# Mutating an Antibody Fv Against a Desulfobacula Protein

The target was the hybrid cluster protein-associated redox disulfide domain-containing protein from Desulfobacula.

Target sequence: MSGKKKQVQNRITQQMTVLDVVSTCEKTLPVFKEYDAIAGECICCKSLFESIHSVAKKYDFDLQKLLNRLNAAASSNLL

Starting heavy chain (HC) and light chain (LC) variable domains, each numbered sequentially: VH: EVQLQQSGPELVKPGASVKMSCKASGYTFTYYFDHWVKQKPGQGLEWIGYIVMKDGDTKYNEKFKGKATLTSDKSSSTAYMELSSLASEDSAVYYCARFFYFGLKFYWGQGTLVTVSA VL: NIMMTQSPSSLAVSAGEKVTMSCKSSQSLLRNNNNKSYLAWYQQKPGQSPKLLIYWASKRASGVPDRFTGSGSGTDFTLTISSVQAEDLAVYYCHQFGEISTFGGGTKLEIK

Co-folded model of the target and the binder:
Amino acid sequence: MSGKKKQVQNRITQQMTVLDVVSTCEKTLPVFKEYDAIAGECICCKSLFESIHSVAKKYDFDLQKLLNRLNAAASSNLL
Amino acid sequence: EVQLQQSGPELVKPGASVKMSCKASGYTFTYYFDHWVKQKPGQGLEWIGYIVMKDGDTKYNEKFKGKATLTSDKSSSTAYMELSSLASEDSAVYYCARFFYFGLKFYWGQGTLVTVSA
Amino acid sequence: NIMMTQSPSSLAVSAGEKVTMSCKSSQSLLRNNNNKSYLAWYQQKPGQSPKLLIYWASKRASGVPDRFTGSGSGTDFTLTISSVQAEDLAVYYCHQFGEISTFGGGTKLEIK
Repeated sequence: MSGKKKQVQNRITQQMTVLDVVSTCEKTLPVFKEYDAIAGECICCKSLFESIHSVAKKYDFDLQKLLNRLNAAASSNLL
Repeated sequence: EVQLQQSGPELVKPGASVKMSCKASGYTFTYYFDHWVKQKPGQGLEWIGYIVMKDGDTKYNEKFKGKATLTSDKSSSTAYMELSSLASEDSAVYYCARFFYFGLKFYWGQGTLVTVSA
Repeated sequence: NIMMTQSPSSLAVSAGEKVTMSCKSSQSLLRNNNNKSYLAWYQQKPGQSPKLLIYWASKRASGVPDRFTGSGSGTDFTLTISSVQAEDLAVYYCHQFGEISTFGGGTKLEIK
């Protein structure tokens, strides 16, 4: 479903690295901090250059749930 | 404005060790990588490695494993590099560079000149 | 390791001329579906530390004049200076940035 959307310029995909995600949208950092508690370590420290797919596999996260959380945070337009 | 101040030049004998520092000022950091880069006189840039200030995690260029050791003091925003078993090929300027992934900025220090002389 | 090859190693031009220099990587620097290449360009003036010019292959860093343009993707990259100024005398380095980082050998620009 999500792969058909053409105009989502800030849409986060599983191929993006952690660096790509956080450098594009600061609001995604709290999502990674929540997942740090589950992972037992700092994801942005250990996996900055790894894809979201690789991170989900490494820490046994639900990939789609993680992507949904990141995209929800990126779509938050609070000023 | 972020400024990186590196420790002063070192004149050392072969076989000795040297420890240099890189201190940030002008901002309090949450996440950043402190990179180190070697430049021999008249030559190009060679990446040594980085340390993640928040958790102390390191990555090294294989060429520099056993030669360089990266450490940090998060409370003082200071990163350190120690070079061991110095030889003439270690004579160079050594830069620190801090990578802040918000905004994808690299800030460079002024360099530390190390001269190894018998 | 990813090898970075820059060409030419040096060149000399007159002020106001256009300069183009090349950087090639031994492997693709693309890492995502938004066509971002993990490639940066640096300027190092004599006696100075390097200064970031371009990141993501084509995005100009803050404060960099728009006469500096980065282009290319994947393995082939170009830095162009549209009208060279005297203060552009420097060595220019490409840099693949990632967990393991590699610099090109540099292109020395001289002003005739």

All structures and binding effects were computed rather than measured.

## 1. HC Phe33

HC phenylalanine 33 to valine was assessed, and the mutant was predicted to underperform the baseline, here the starting design. In CDR-H1, Phe33 had rested against target Leu48. The mutant could not be placed reliably, but valine was probably too short to preserve that hydrophobic contact.

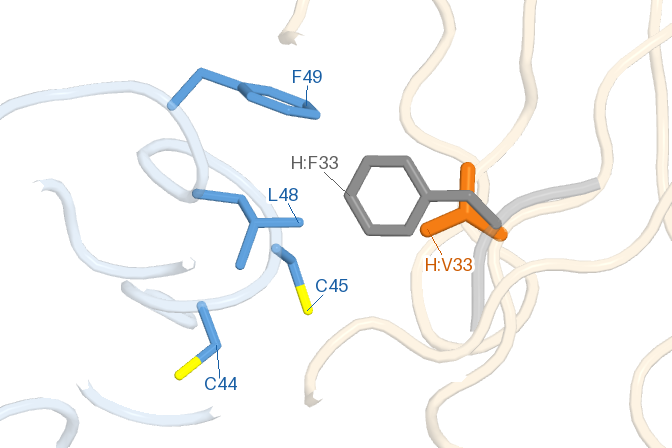
HC Phe33 (gray) to valine (orange), overlaid on the earlier pose, with target Cys44, Cys45, Leu48 and Phe49 in blue. Each close-up shows one of several predicted models, with close polar atoms joined by dashes; some don't hold up in repeat predictions, and the text doesn't count them.

## 2. HC Phe99 and LC Gly98

The binder was modified through HC phenylalanine 99 to leucine and LC glycine 98 to proline, and its predicted affinity held steady. In CDR-H3, leucine lost the ring's contact with target Leu19. In CDR-L3, proline packed against target Leu19 and Phe49, where glycine had only grazed Phe49. The pose shifted, adding a backbone hydrogen bond between HC Gly103 and target Ser23 but drawing HC Tyr31 away from target Leu29 and Cys44. Gains may have offset losses, and neither mutation was kept.

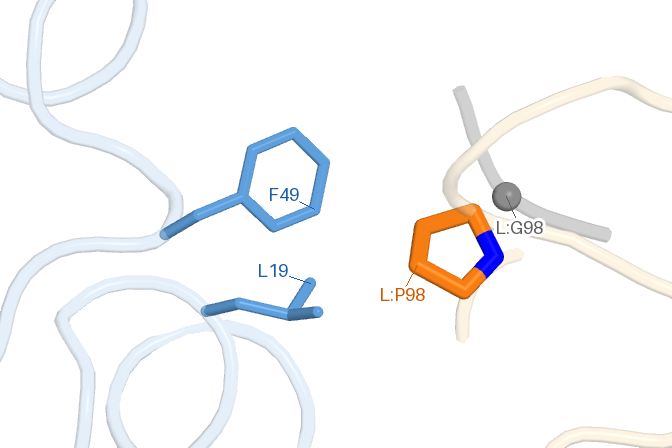
LC Gly98 to proline beside target Leu19 and Phe49, with the old binder overlaid on the new pose.

## 3. LC Tyr38

Carrying LC tyrosine 38 to phenylalanine, the mutant was predicted to bind worse than the baseline. This CDR-L1 tyrosine had hydrogen-bonded to target Thr17 and Asp20 while leaning on Phe49. No dependable pose emerged, but since phenylalanine lacks only the hydroxyl, losing those bonds was the likely cause.

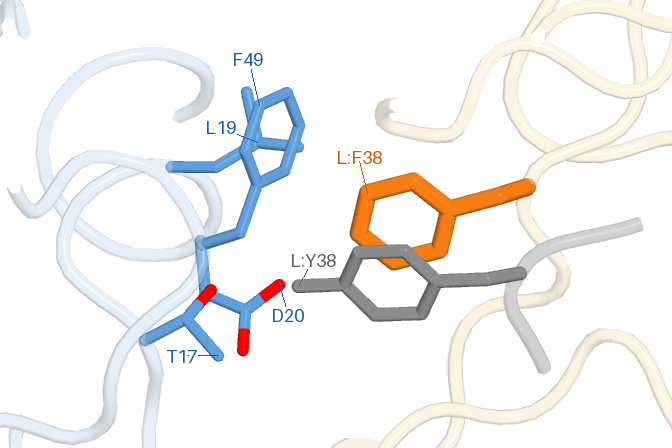
LC Tyr38 to phenylalanine, with target Thr17, Leu19, Asp20 and Phe49.

## 4. HC Val52

HC valine 52 to tyrosine greatly weakened predicted affinity. The compact CDR-H2 valine had sat against target Cys45. The mutant's placement was uncertain, though a bulky ring plausibly found no room there.

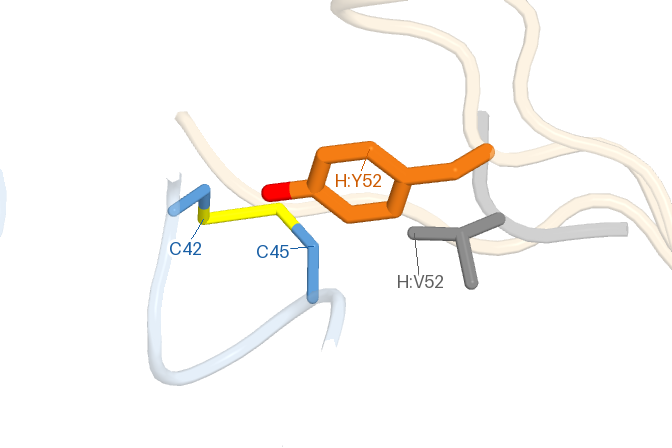
HC Val52 to tyrosine, with target Cys42 and Cys45.

## 5. HC Tyr31

HC tyrosine 31 to asparagine gave a binder expected to be poorer than the baseline. From CDR-H1, the tyrosine had spanned target Leu29, Lys33, Cys42 and Cys44. The new contacts could not be established, but a small polar amide was unlikely to cover so broad a patch.

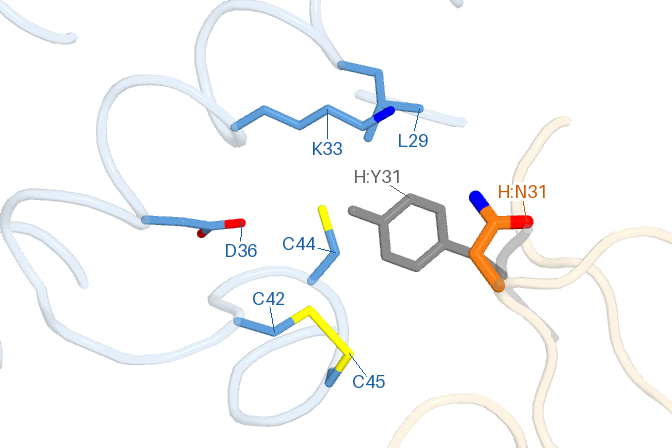
HC Tyr31 to asparagine, overlaid on the earlier pose, near target Leu29, Lys33, Cys42 and Cys44.

## 6. HC Leu104

When HC leucine 104 to glutamate was assessed, its modelled binding fell below the baseline. This CDR-H3 leucine had lain against Leu19 and Ser23 on a target helix. The mutant had no convincing pose. A charge beside target Leu19 may have been costly to strip of water.

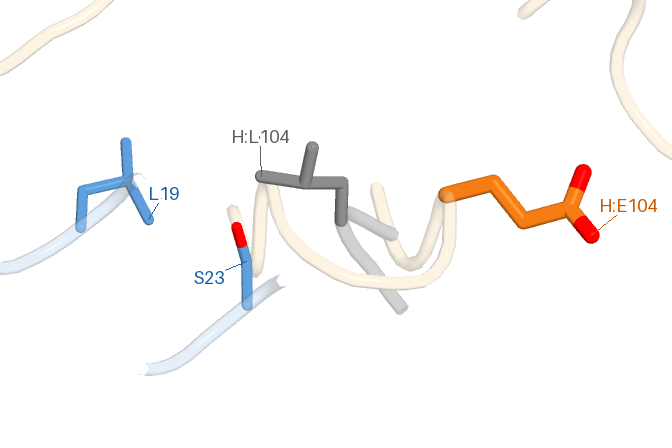
HC Leu104 to glutamate, overlaid on the earlier pose, with target Leu19 and Ser23.

## 7. LC Tyr38

The binder was altered through LC tyrosine 38 to serine, and its computed affinity fell. The complex could not be modelled confidently. Serine retained a hydroxyl, but presumably could neither reach target Thr17 and Asp20 nor replace the ring against Phe49. Together with mutant 3, this suggested that the site needed a hydroxyl held at tyrosine's length.

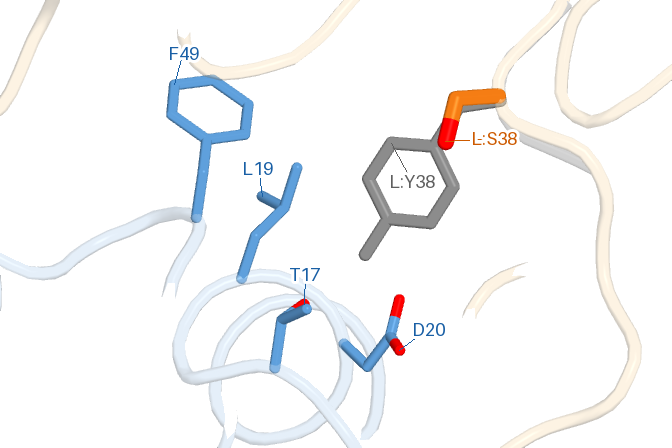
LC Tyr38 to serine, overlaid on the earlier pose, near target Thr17, Asp20 and Phe49.

## 8. HC Tyr101

With HC tyrosine 101 to aspartate, the mutant was predicted to bind far worse than the baseline. The CDR-H3 ring had packed against target Val22 and Leu48. No trustworthy pose was found, but a short, charged side chain seemed a poor match for these nonpolar neighbors. The starting design remained the baseline.

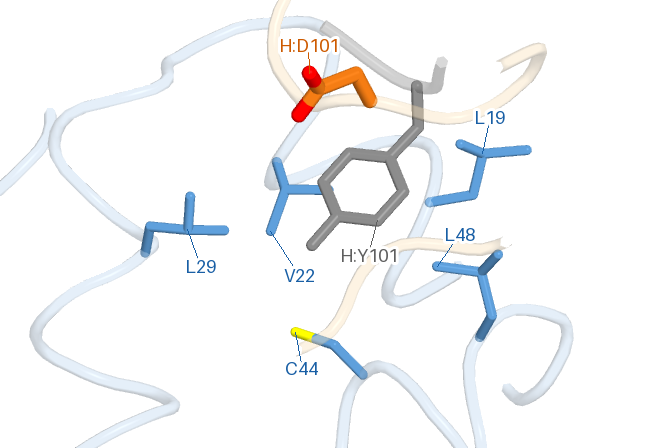
HC Tyr101 to aspartate, with target Leu19, Val22, Leu29, Cys44 and Leu48.

## 9. LC Lys36

LC lysine 36 to arginine improved predicted affinity and entered the baseline. In CDR-L1, lysine had hydrogen-bonded to target Thr24, whereas arginine formed a salt bridge with target Asp20. A guanidinium group pairs well with a carboxylate, although this comparison could not separate the value of the bridge from that of removing lysine.

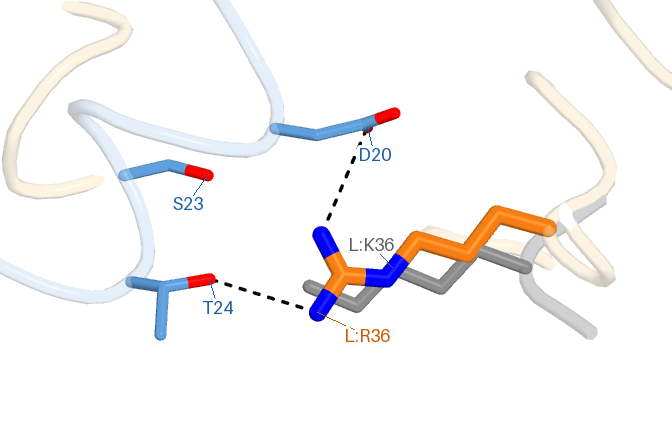
LC Lys36 to arginine, with target Asp20, Ser23 and Thr24.

## 10. HC Phe102 and Gly103

HC phenylalanine 102 to leucine with HC glycine 103 to threonine gave a binder expected to surpass the baseline, and both CDR-H3 mutations were kept. In the baseline, Phe102 had contacted target Val22, Leu29 and Cys44, whereas leucine met Val22, Glu26 and Leu29. Neither residue at HC position 103 touched the target consistently.

Elsewhere, HC Tyr31 gained a hydrogen bond to target Lys33, and HC Tyr101 exchanged target Leu19 for Cys44. The loop may have settled more favorably, but neither mutation could be credited alone.

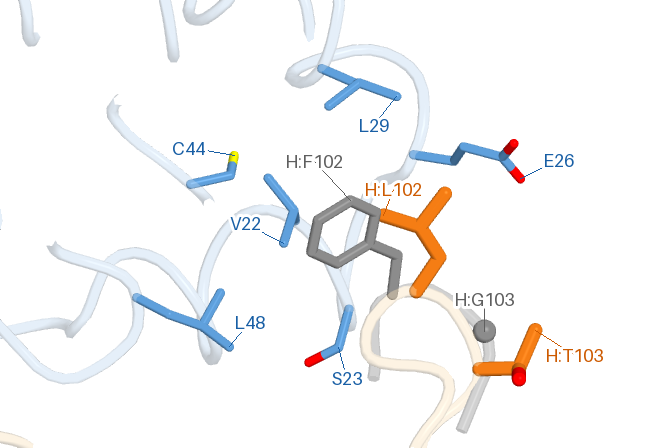
HC Phe102 to leucine and Gly103 to threonine, near target Val22, Glu26, Leu29 and Cys44.

## 11. HC Phe99

HC phenylalanine 99 to methionine was assessed and predicted to perform like the baseline. Methionine gave up packing against target Leu19 and only brushed Leu48 and Phe49. HC Phe33 picked up target Phe49, while LC Arg36 lost its salt bridge. A sizable nonpolar chain apparently could stand in for the ring, but phenylalanine stayed.

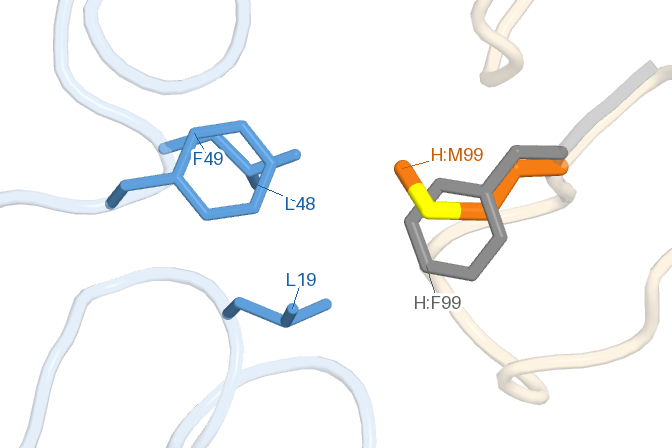
HC Phe99 to methionine, with target Leu19, Leu48 and Phe49.

## 12. LC Arg36

The binder was modified through LC arginine 36 to asparagine, and its computed affinity stayed about level. The salt bridge to target Asp20 dwindled to a glancing contact, and HC Lys54 came near the like-charged target Lys33. The bridge therefore seemed dispensable, leaving the gain in mutant 9 poorly explained by contacts. Arginine was retained.

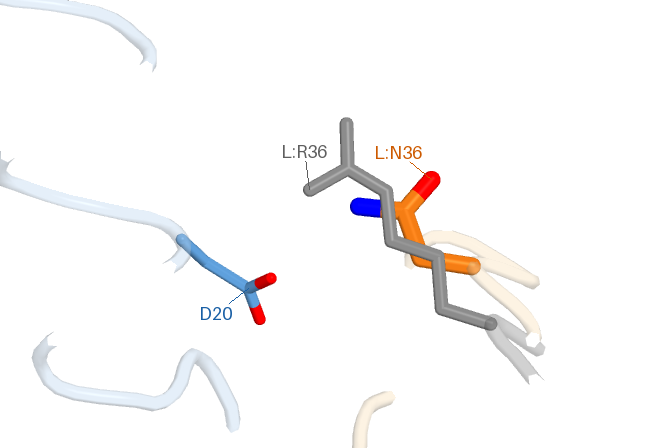
LC Arg36 to asparagine, with target Asp20.

## 13. HC Phe99

Carrying HC phenylalanine 99 to alanine, the mutant was predicted to bind far worse than the baseline, and its pose was unresolved. Methionine, and leucine in a double mutant, had surrendered the contact with target Leu19 without evident penalty. Alanine's problem was thus probably lost hydrophobic bulk, which may have filled space or supported CDR-H3.

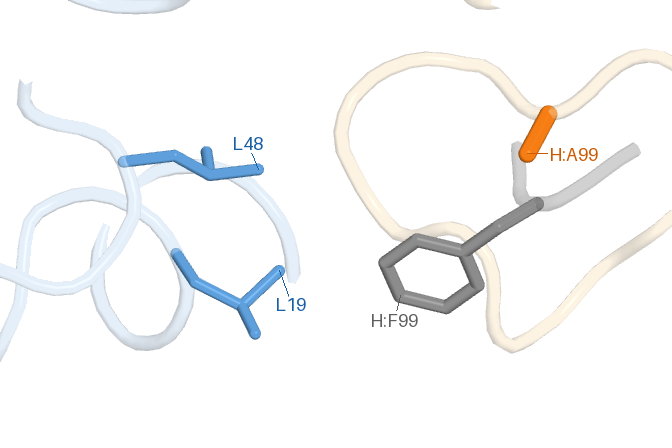
HC Phe99 to alanine, with target Leu19 and Leu48.

## 14. HC Leu104

HC leucine 104 to valine raised predicted affinity and was carried forward. Leucine had packed against target Leu19 and Ser23, which valine merely skimmed, so added contact did not explain the gain. Given the glutamate result, a smaller side chain that remained nonpolar may have let the loop sit more comfortably against the helix.

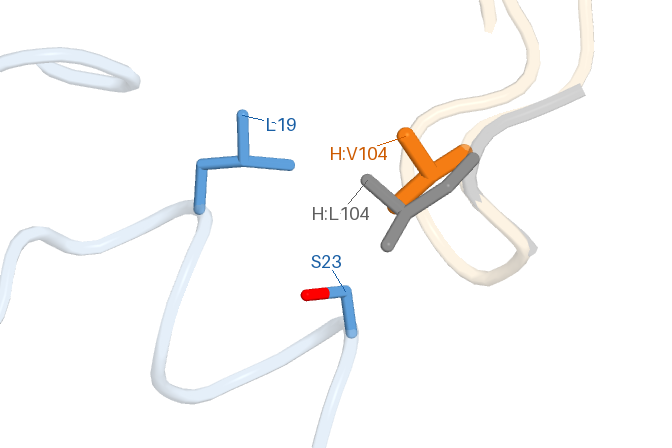
HC Leu104 to valine, with target Leu19 and Ser23.

## 15. LC Asn34

LC asparagine 34 to isoleucine gave a binder expected to be on par with the baseline. In CDR-L1, asparagine had scarcely reached target Asp20, while isoleucine packed against Asp20 and Thr24. LC Arg31 took over the salt bridge from LC Arg36, and HC Phe33 and Tyr50 gained contact with target Phe49. However, LC Tyr38 lost its hold on target Thr17 and Phe49. These exchanges appeared to cancel, and the mutation was not kept.

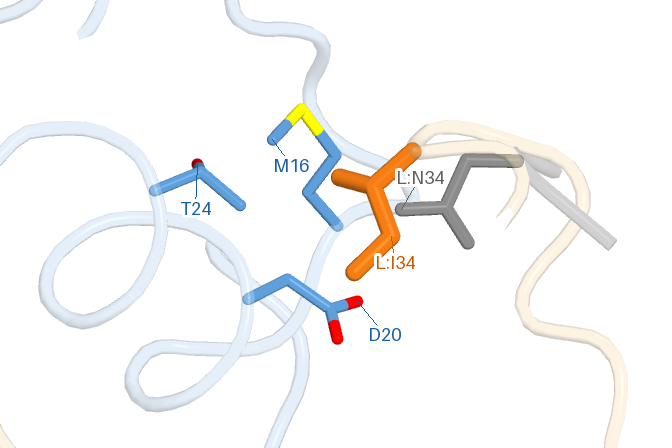
LC Asn34 to isoleucine, with target Met16, Asp20 and Thr24.

## The final design

The best design was mutant 14, which combined LC Arg36 with HC Leu102, Thr103 and Val104. Its interface was modelled confidently, and it was predicted to bind far better than the starting design.

Final sequence: VH: EVQLQQSGPELVKPGASVKMSCKASGYTFTYYFDHWVKQKPGQGLEWIGYIVMKDGDTKYNEKFKGKATLTSDKSSSTAYMELSSLASEDSAVYYCARFFYLTVKFYWGQGTLVTVSA VL: NIMMTQSPSSLAVSAGEKVTMSCKSSQSLLRNNNNRSYLAWYQQKPGQSPKLLIYWASKRASGVPDRFTGSGSGTDFTLTISSVQAEDLAVYYCHQFGEISTFGGGTKLEIK

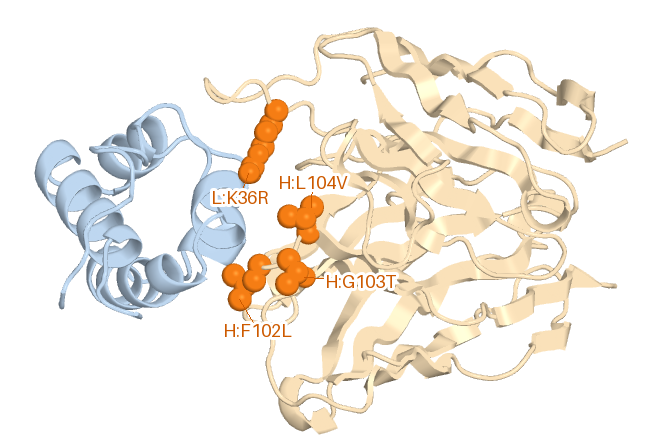
The final complex, with the target pale blue, the binder pale orange and the mutated side chains as orange spheres.

## What the predictions favored

The predictions favored aromatic side chains over the target's nonpolar surface: HC Tyr31 on target Leu29, and HC Phe33 and Tyr101 on target Leu48. At LC position 38 they preferred tyrosine, whose hydroxyl reached target Thr17 and Asp20. HC Asp55 and Asp57 paired with target Lys46, but their importance went untested.

Preferred size varied by site. HC position 99 suited a bulky hydrophobic residue, while HC positions 52 and 104 suited valine. HC Leu102 and Thr103 were favored as a pair. At LC position 36, arginine surpassed lysine, though asparagine did about as well as arginine.

The predictions argued against replacing the rings at HC 31, 33, 99 or 101 with small residues, removing or shortening the reach of the LC Tyr38 hydroxyl, putting a large ring at HC 52, and placing acidic side chains at HC 101 or 104.